# Side-chain changes in an antibody Fv designed against an Acidocella RidA protein

The binder covered a largely helical surface of a RidA family protein from an unclassified Acidocella. This surface combined charged helical faces, a stretch of mostly nonpolar side chains and an adjoining acidic loop. All structures and binding changes described here were computed from predicted interfaces, and none was measured.

Target sequence: MIHKRIRPFNTKDTYPEQRLDNDLCQAVVAGKTIYLRGQVAQDLDTRENVAVGDPSGQAEKVMANITLLLGECGAGLETICKVTVYLTDIRHREPVYRVLGRWMKGVYPVFTGLVVVALARPEWLVEVDIIAELP

Starting antibody Fv: VH: QVQLQQSGADLVRPGASVKLSCTASGFTFTDYYMHWVKQRPEQGLEWIGRIDPWDGSTKYAPKFQDKATLTADTSSNTAYLQLSSLTSEDTAVYYCGRDQLIDSWGQGTTLTVSS VL: DIVMTQSQKLMSTSVGDRVSITCKASQIVSKNLAWYQQKPGQSPKPLIYLASFRHTGVPDRFTGSGSGTDFTLTINNVQSDDLADYFCLQNYKFPYTFGAGTKLELK

Folding the sequences together gives this model.
Amino acid sequence: MIHKRIRPFNTKDTYPEQRLDNDLCQAVVAGKTIYLRGQVAQDLDTRENVAVGDPSGQAEKVMANITLLLGECGAGLETICKVTVYLTDIRHREPVYRVLGRWMKGVYPVFTGLVVVALARPEWLVEVDIIAELP
Amino acid sequence: QVQLQQSGADLVRPGASVKLSCTASGFTFTDYYMHWVKQRPEQGLEWIGRIDPWDGSTKYAPKFQDKATLTADTSSNTAYLQLSSLTSEDTAVYYCGRDQLIDSWGQGTTLTVSS
Amino acid sequence: DIVMTQSQKLMSTSVGDRVSITCKASQIVSKNLAWYQQKPGQSPKPLIYLASFRHTGVPDRFTGSGSGTDFTLTINNVQSDDLADYFCLQNYKFPYTFGAGTKLELK
């Protein structure tokens, strides 16, 4: 298999209420480039949704997930290059960005922030995409 | 330099109230949660709750919901723990701690409740 | 409330030894587990977050492991400066809860 694939899964296991059958993973390492699956406030091991209704609490869980996944790729938060933030409400921007900024203080990634109509489940208020580079 | 300077030791009577302070410096006060933790030798460490100084929102452990009130004053960069209806069970060292991942602790405040 | 159990209240060791301190959660807490060190008369000092990540300035001889309910703090090549109380904290669900602590002392 080309490229290192970290935490492979199928959408039938993550979204049992949706009739999907896609083979995905949480991270891909291609050469030195790391691509993370968009992270939401769902635990990587138990799949439990946390901090429902709490945008900043969800951002805390998102950053914990990103930290864990980058660690499994042999990297840390300092290696992050690109961050894309998807929100369901513009009013969540400040509380979410405050959390992301604390975790990534001194990192200086490029950011794009968007408000979207919906994420893959209604309880998710924030999703964050990450591209990083191994040193 | 991140610092959390707590108020000095206090001796109070049962039934009174007390307000303990934690003054922050070396970081943007409104960017970080502030936690409060109670320590007694026999019962160890107990999480009281946390406050977000940005909007004043709080979370409390159920055990402390009717005992503790957390507030923050952004003009003085100070977080407060108010304890009401004091009993001997409230005799402890109280710490403030910064951030979700707790990377800084104040020096602690000893509270003694004595008749 | 999630109960954090450190079954070993006291551990005796010698300088240079390898020591493992355990912490067990009454419910799954995934990797949301931190370790703290506290010396007499001092504030707690952070060691480990997310079960296995060291805080800045923590020596490599401190390692954390585990996930779910069973967690271990391992101290390799114990130094006299490592003699302290060690306790775990789960920050998976409110209320956050601490283990009762494990005291490490010299033989």

Binder residues carry the prefix H: (heavy chain) or L: (light chain), and target residues have no prefix. Numbering is sequential along each chain and follows no antibody scheme. Each trial was made from the running best, initially the starting design, and compared with it.

## Helical face and acidic loop

In trial 1, H:Y33K + L:L50I was predicted to be strongly destabilizing for binding. H:Y33 in CDR-H1 had hydrogen-bonded to S56 and rested against E60, while L:L50 in CDR-L2 had covered A64, T67 and L68. The variant could not be placed reliably on the target. Either losing the ring or moving the aliphatic branch closer to the backbone could have spoiled the fit.

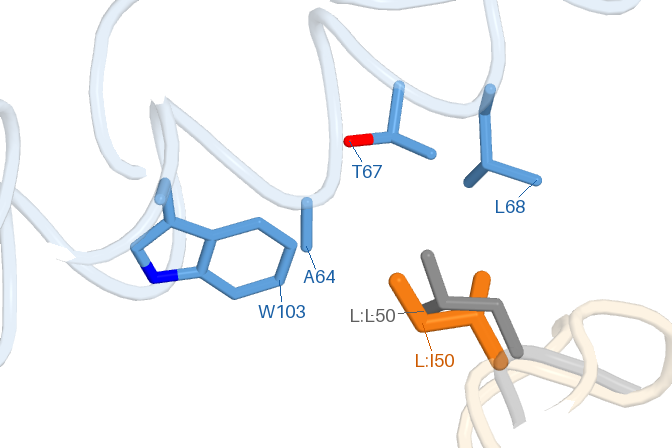
L:L50I beside A64, T67, L68 and W103, with the old side chain in gray, the new one in orange and target residues in blue. Throughout, dashed lines are the polar contacts of just the one model drawn; the text goes by what most predictions agree on, which may be fewer bonds.

With L:K31D + L:Y92R, in trial 2, modelled binding deteriorated sharply. L:K31 in CDR-L1 had lain against L68, and L:Y92 in CDR-L3 had contacted D43 and hydrogen-bonded to T46 and E48. No dependable complex emerged. Arginine might seem suited to an acidic loop, but it replaced a well-connected tyrosine, and the new aspartate may have been repelled by the same loop.

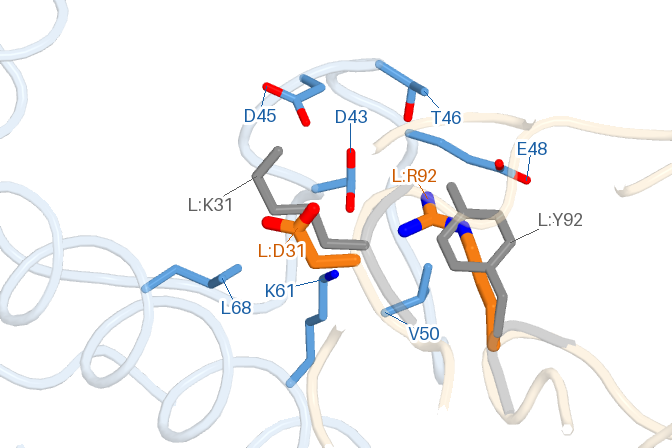
L:K31D + L:Y92R laid onto the earlier design's pose, near D43, D45, T46, E48 and L68.

For L:S30T + L:L50N, in trial 3, predicted binding went down steeply. L:S30 in CDR-L1 had hydrogen-bonded to D43, and the variant's contacts were uncertain. A polar amide plausibly suited the patch around A64 and L68 less well than leucine, although threonine's added methyl group may also have interfered.

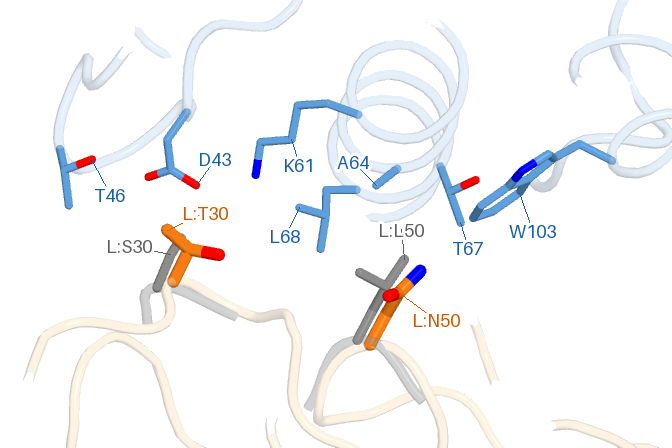
L:S30T + L:L50N laid onto the earlier design's pose, near D43, A64, T67 and L68.

## CDR-H3 and the CDR1 loops

In trial 4, computed affinity following H:L101E was roughly maintained, and the change was not kept. The CDR-H3 leucine had packed against W103, which the glutamate only grazed. Elsewhere, L:Y92 lost its packing with D43 and its hydrogen bond to T46. The contacts did not explain why these losses cost so little.

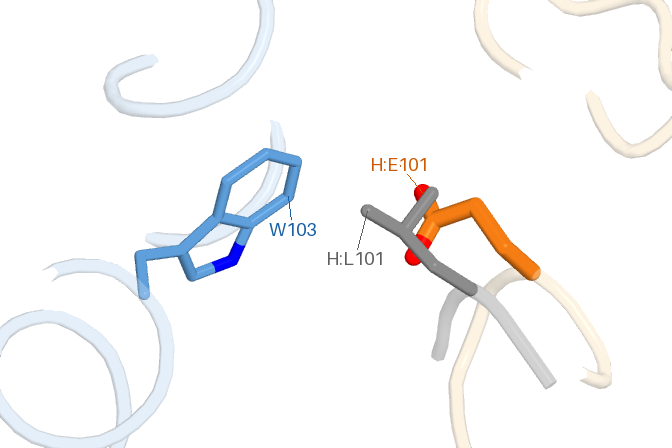
H:L101E beside target residue W103.

All told, the H:L101D + L:K31I variant of trial 5 was expected to bind far more weakly. The replaced side chains had touched W103 and L68, respectively, and no trustworthy arrangement was found for their successors. Since H:101 had tolerated glutamate, losing the lysine near the acidic loop was a reasonable suspect, but the shorter aspartate was never tested alone.

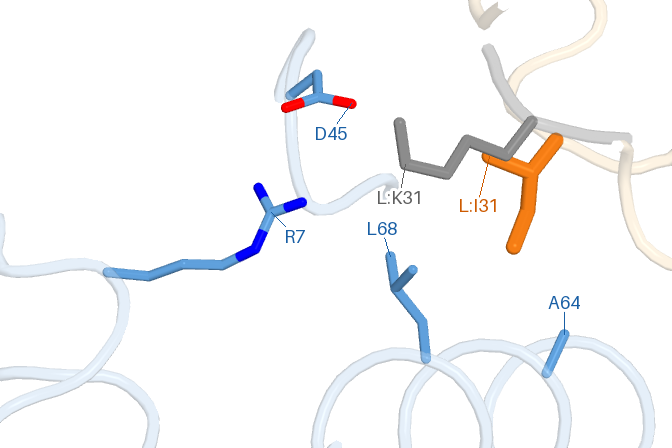
L:K31I with target residues R7, D45, A64 and L68.

Introduced in trial 6, H:L101Y + L:S30E gave a severely compromised predicted affinity. The leucine against W103 became a bulkier ring, and the serine bonded to D43 became an acid. Repulsion from D43 or crowding near W103 could have been responsible, but the binding geometry was too uncertain to tell.

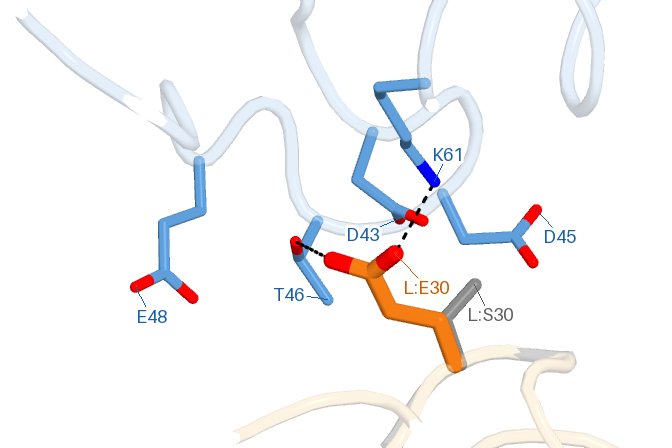
L:S30E with D43, D45, T46, E48 and K61.

In trial 7, H:D99E was predicted to be stabilizing for binding and entered the running best. The CDR-H3 aspartate had formed a salt bridge with R102 while lying near the like-charged E60. The longer glutamate lost that bridge and remained near E60, so its own contacts did not explain the gain. The benefit may have been indirect: H:D31 acquired a salt bridge with K105, and H:Q100 shifted its packing from E60 to W103.

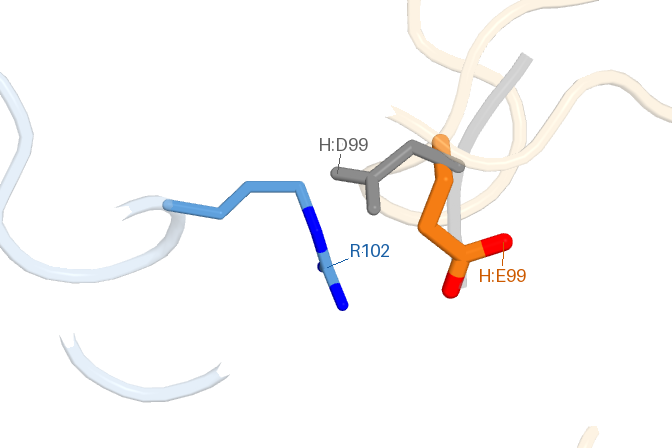
H:D99E beside target residue R102.

With H:D31Y + H:Q100H, in trial 8, modelled binding improved, and both changes were carried forward. In CDR-H1, H:Y31 gave up the salt bridge with K105, kept the backbone hydrogen bond to R102 and newly packed against R98. H:H100 lay against W103, as the glutamine had. Rings can pack well against both arginine and tryptophan, so either change could have contributed.

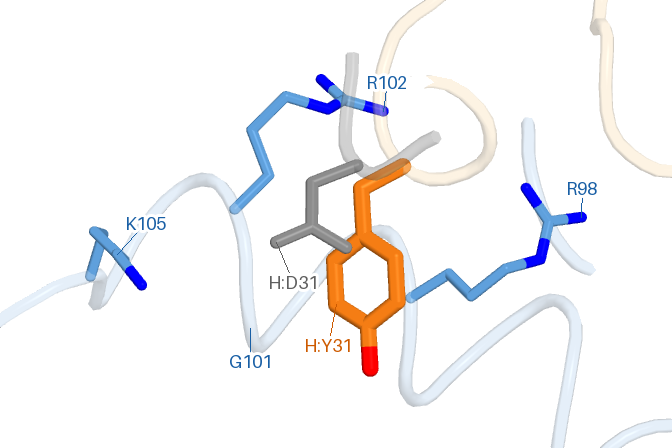
H:D31Y with R98, G101, R102 and K105.

For H:Y31H + H:Y32W, in trial 9, predicted binding went down drastically. These neighboring tyrosines had rested on R98 and R102, respectively, and the variant had no well-defined position on the target. A smaller ring followed by a larger one may have matched the arginines poorly, despite the retained aromatic character.

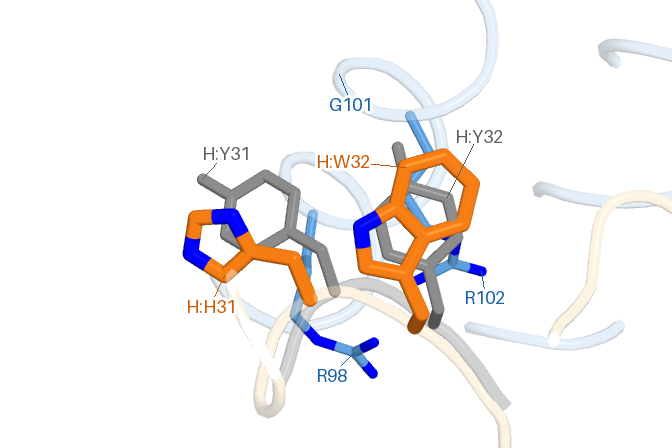
H:Y31H + H:Y32W with R98, G101 and R102.

In trial 10, computed affinity following H:Y33W decreased relative to the running best. The tyrosine's hydrogen bond to S56 and contact with E60 gave way to tryptophan packing against S56 and G57. L:N32 recovered a hydrogen bond to K61 seen in the starting design, but this apparently did not offset the loss of the tyrosine's hydroxyl and fit.

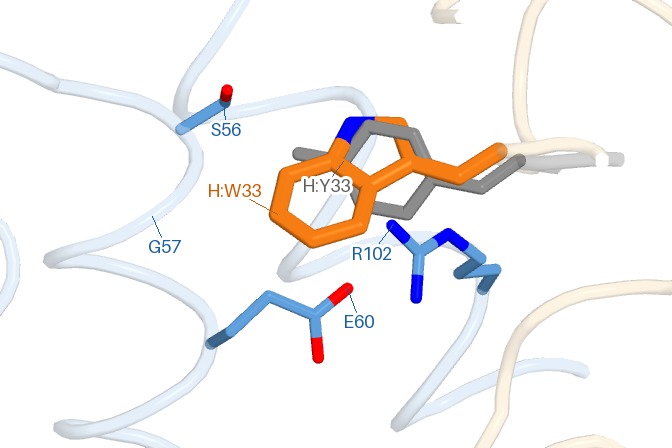
H:Y33W with S56, G57, E60 and R102.

## CDR2 and CDR3 contacts

Overall, the H:D52S + L:L50P variant of trial 11 was expected to bind much more weakly. H:D52 in CDR-H2 had formed a salt bridge with R98, and L:L50 by then reached W103 as well as A64, T67 and L68. The new contacts could not be assigned. Serine removed the complementary charge, and proline may have reduced packing or distorted its loop.

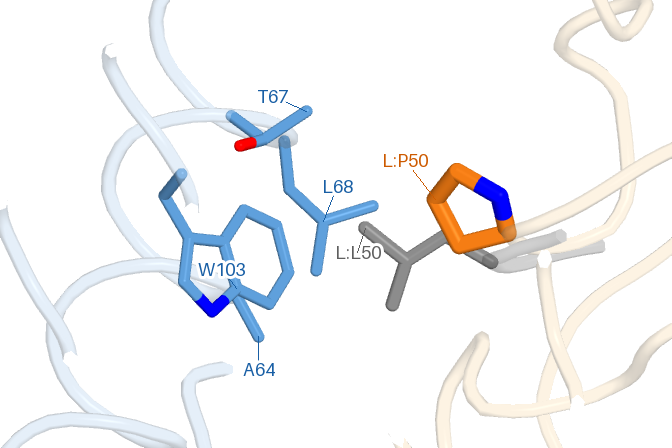
L:L50P laid onto the earlier design's pose, near A64, T67, L68 and W103.

Introduced in trial 12, H:E99G + L:Y92F left predicted affinity badly compromised. Phenylalanine lacked the hydroxyl that probably linked L:Y92 to T46 and E48. Glycine removed a like charge near E60 but may have loosened CDR-H3. No reliable complex was obtained, and the two effects could not be separated.

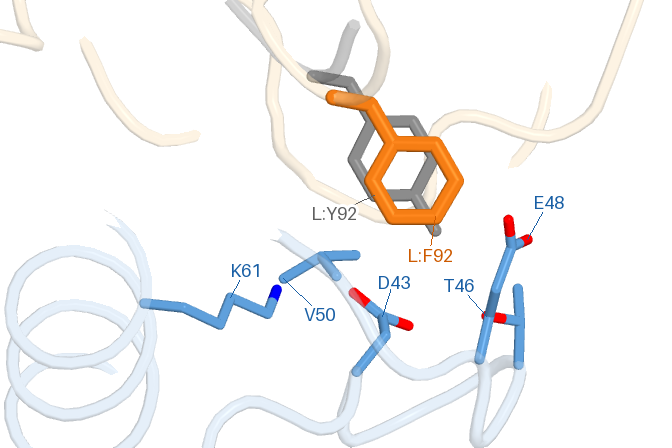
L:Y92F with D43, T46, E48, V50 and K61.

In trial 13, H:Y33D + H:D52E was predicted to be highly destabilizing for binding. The ring that had contacted S56 and E60 became a short acid, which E60 would probably repel. Glutamate kept the charge that had paired with R98, but its extra length may have misaligned the salt bridge. The variant's placement remained unresolved.

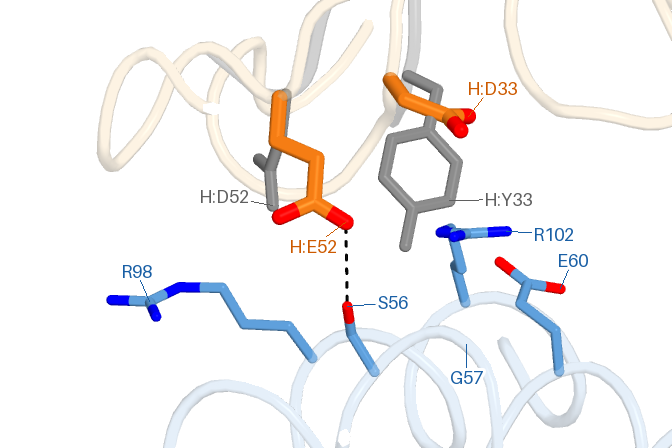
H:Y33D + H:D52E with S56, E60, R98 and R102.

## CDR1 loops against the helices

With H:Y32L, in trial 14, modelled binding deteriorated greatly. The tyrosine had lain against R102, and the leucine variant yielded no credible binding geometry. This single change isolated the importance of H:Y32. Together with the tryptophan in trial 9, it suggested that R102 suited a flat ring of tyrosine's size.

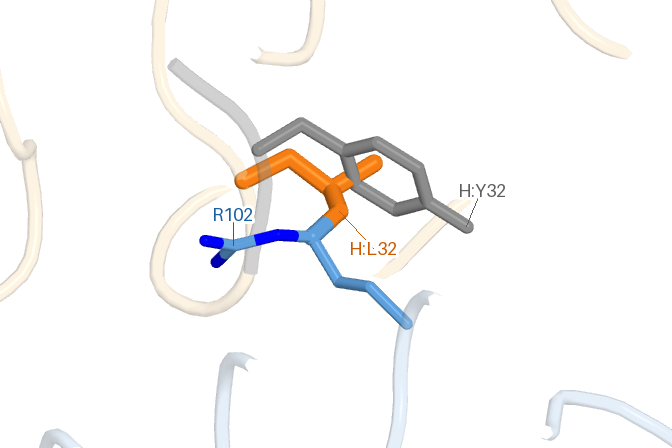
H:Y32L beside target residue R102.

For L:N32D, in trial 15, predicted binding went up, and the variant became the running best. The CDR-L1 asparagine had only brushed D43 and K61, whereas the similarly sized aspartate formed a salt bridge with K61. Elsewhere, H:H100 gained packing against R102. These gains apparently outweighed the new acid's proximity to D43.

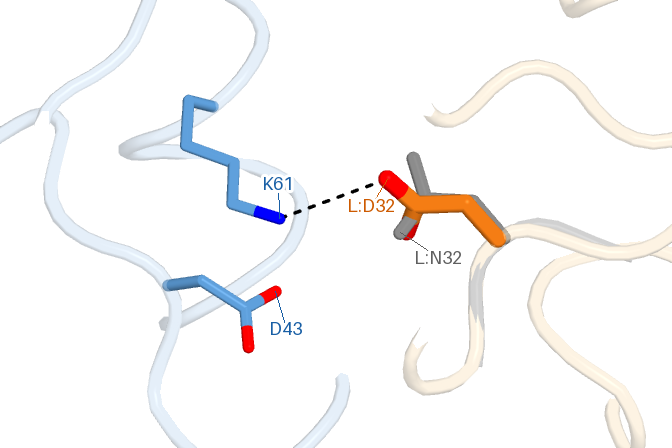
L:N32D with target residues D43 and K61.

In trial 16, H:Y33W was repeated on the new running best, and computed affinity decreased. Tryptophan packed only against G57, forfeiting the tyrosine's contacts with S56 and E60, and H:H100 no longer packed against R102. As in trial 10, a larger ring seemed a poor exchange for a well-placed hydroxyl.

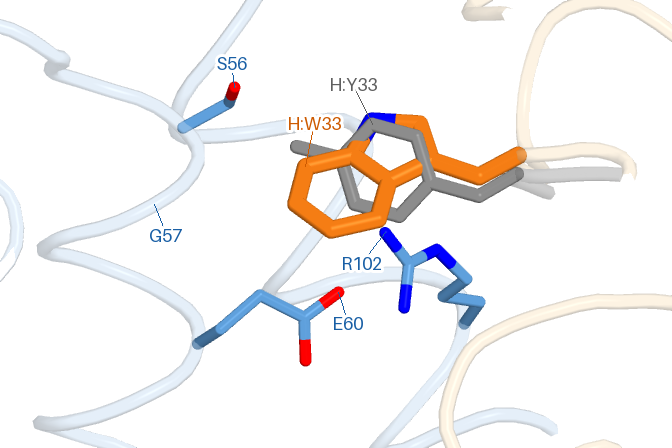
H:Y33W shown with S56, G57, E60 and R102.

## The interface as a whole

The best design overall came from trial 15 and carried H:D31Y + H:D99E + H:Q100H + L:N32D. It was predicted to bind far better than the starting design, with a confidently modelled interface.

Final design: VH: QVQLQQSGADLVRPGASVKLSCTASGFTFTYYYMHWVKQRPEQGLEWIGRIDPWDGSTKYAPKFQDKATLTADTSSNTAYLQLSSLTSEDTAVYYCGREHLIDSWGQGTTLTVSS VL: DIVMTQSQKLMSTSVGDRVSITCKASQIVSKDLAWYQQKPGQSPKPLIYLASFRHTGVPDRFTGSGSGTDFTLTINNVQSDDLADYFCLQNYKFPYTFGAGTKLELK

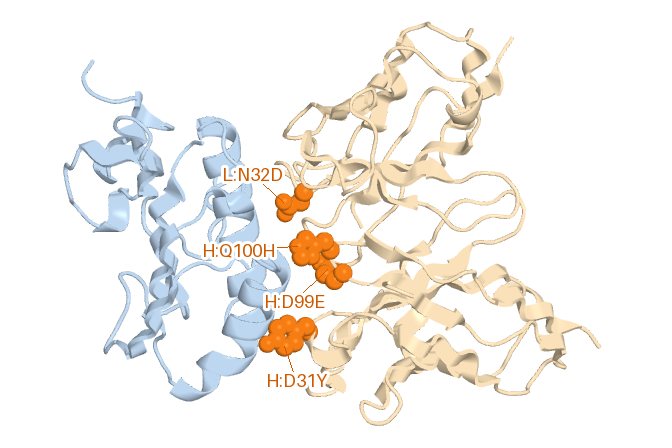
The whole final complex, with the target in pale blue, the binder in pale orange and side chains that differ from the start as orange spheres.

Along the helix bearing R98, R102 and W103, the predictions favored rings supported by a complementary charge. H:Y31 and H:W54 lay against R98, which also paired with H:D52. H:Y32 rested on R102, and H:H100 contacted R102 and W103. The evidence was most direct for H:Y32, since H:Y31 and H:H100 arrived together and H:W54 was never varied. Glutamate was preferred to aspartate at H:99, perhaps through its effect on neighboring residues.

On the other helix, the predictions favored tyrosine at H:33 for S56 and E60, and aspartate at L:32 for K61. The best design also retained nonpolar L:L50 and L:F53 over T67 and L68. It met the acidic loop with hydrogen bonds from L:S30 and L:Y92 and a salt bridge between L:K31 and D45.

The changes most clearly disfavored by the predictions were leucine at H:32 and tryptophan at H:33. Every variant that altered L:S30, L:K31, L:L50, L:Y92 or H:D52 also fared far worse, although always with a second change present. At those positions, the predictions favored keeping the existing hydroxyls, charges and side-chain shapes, even over seemingly conservative replacements.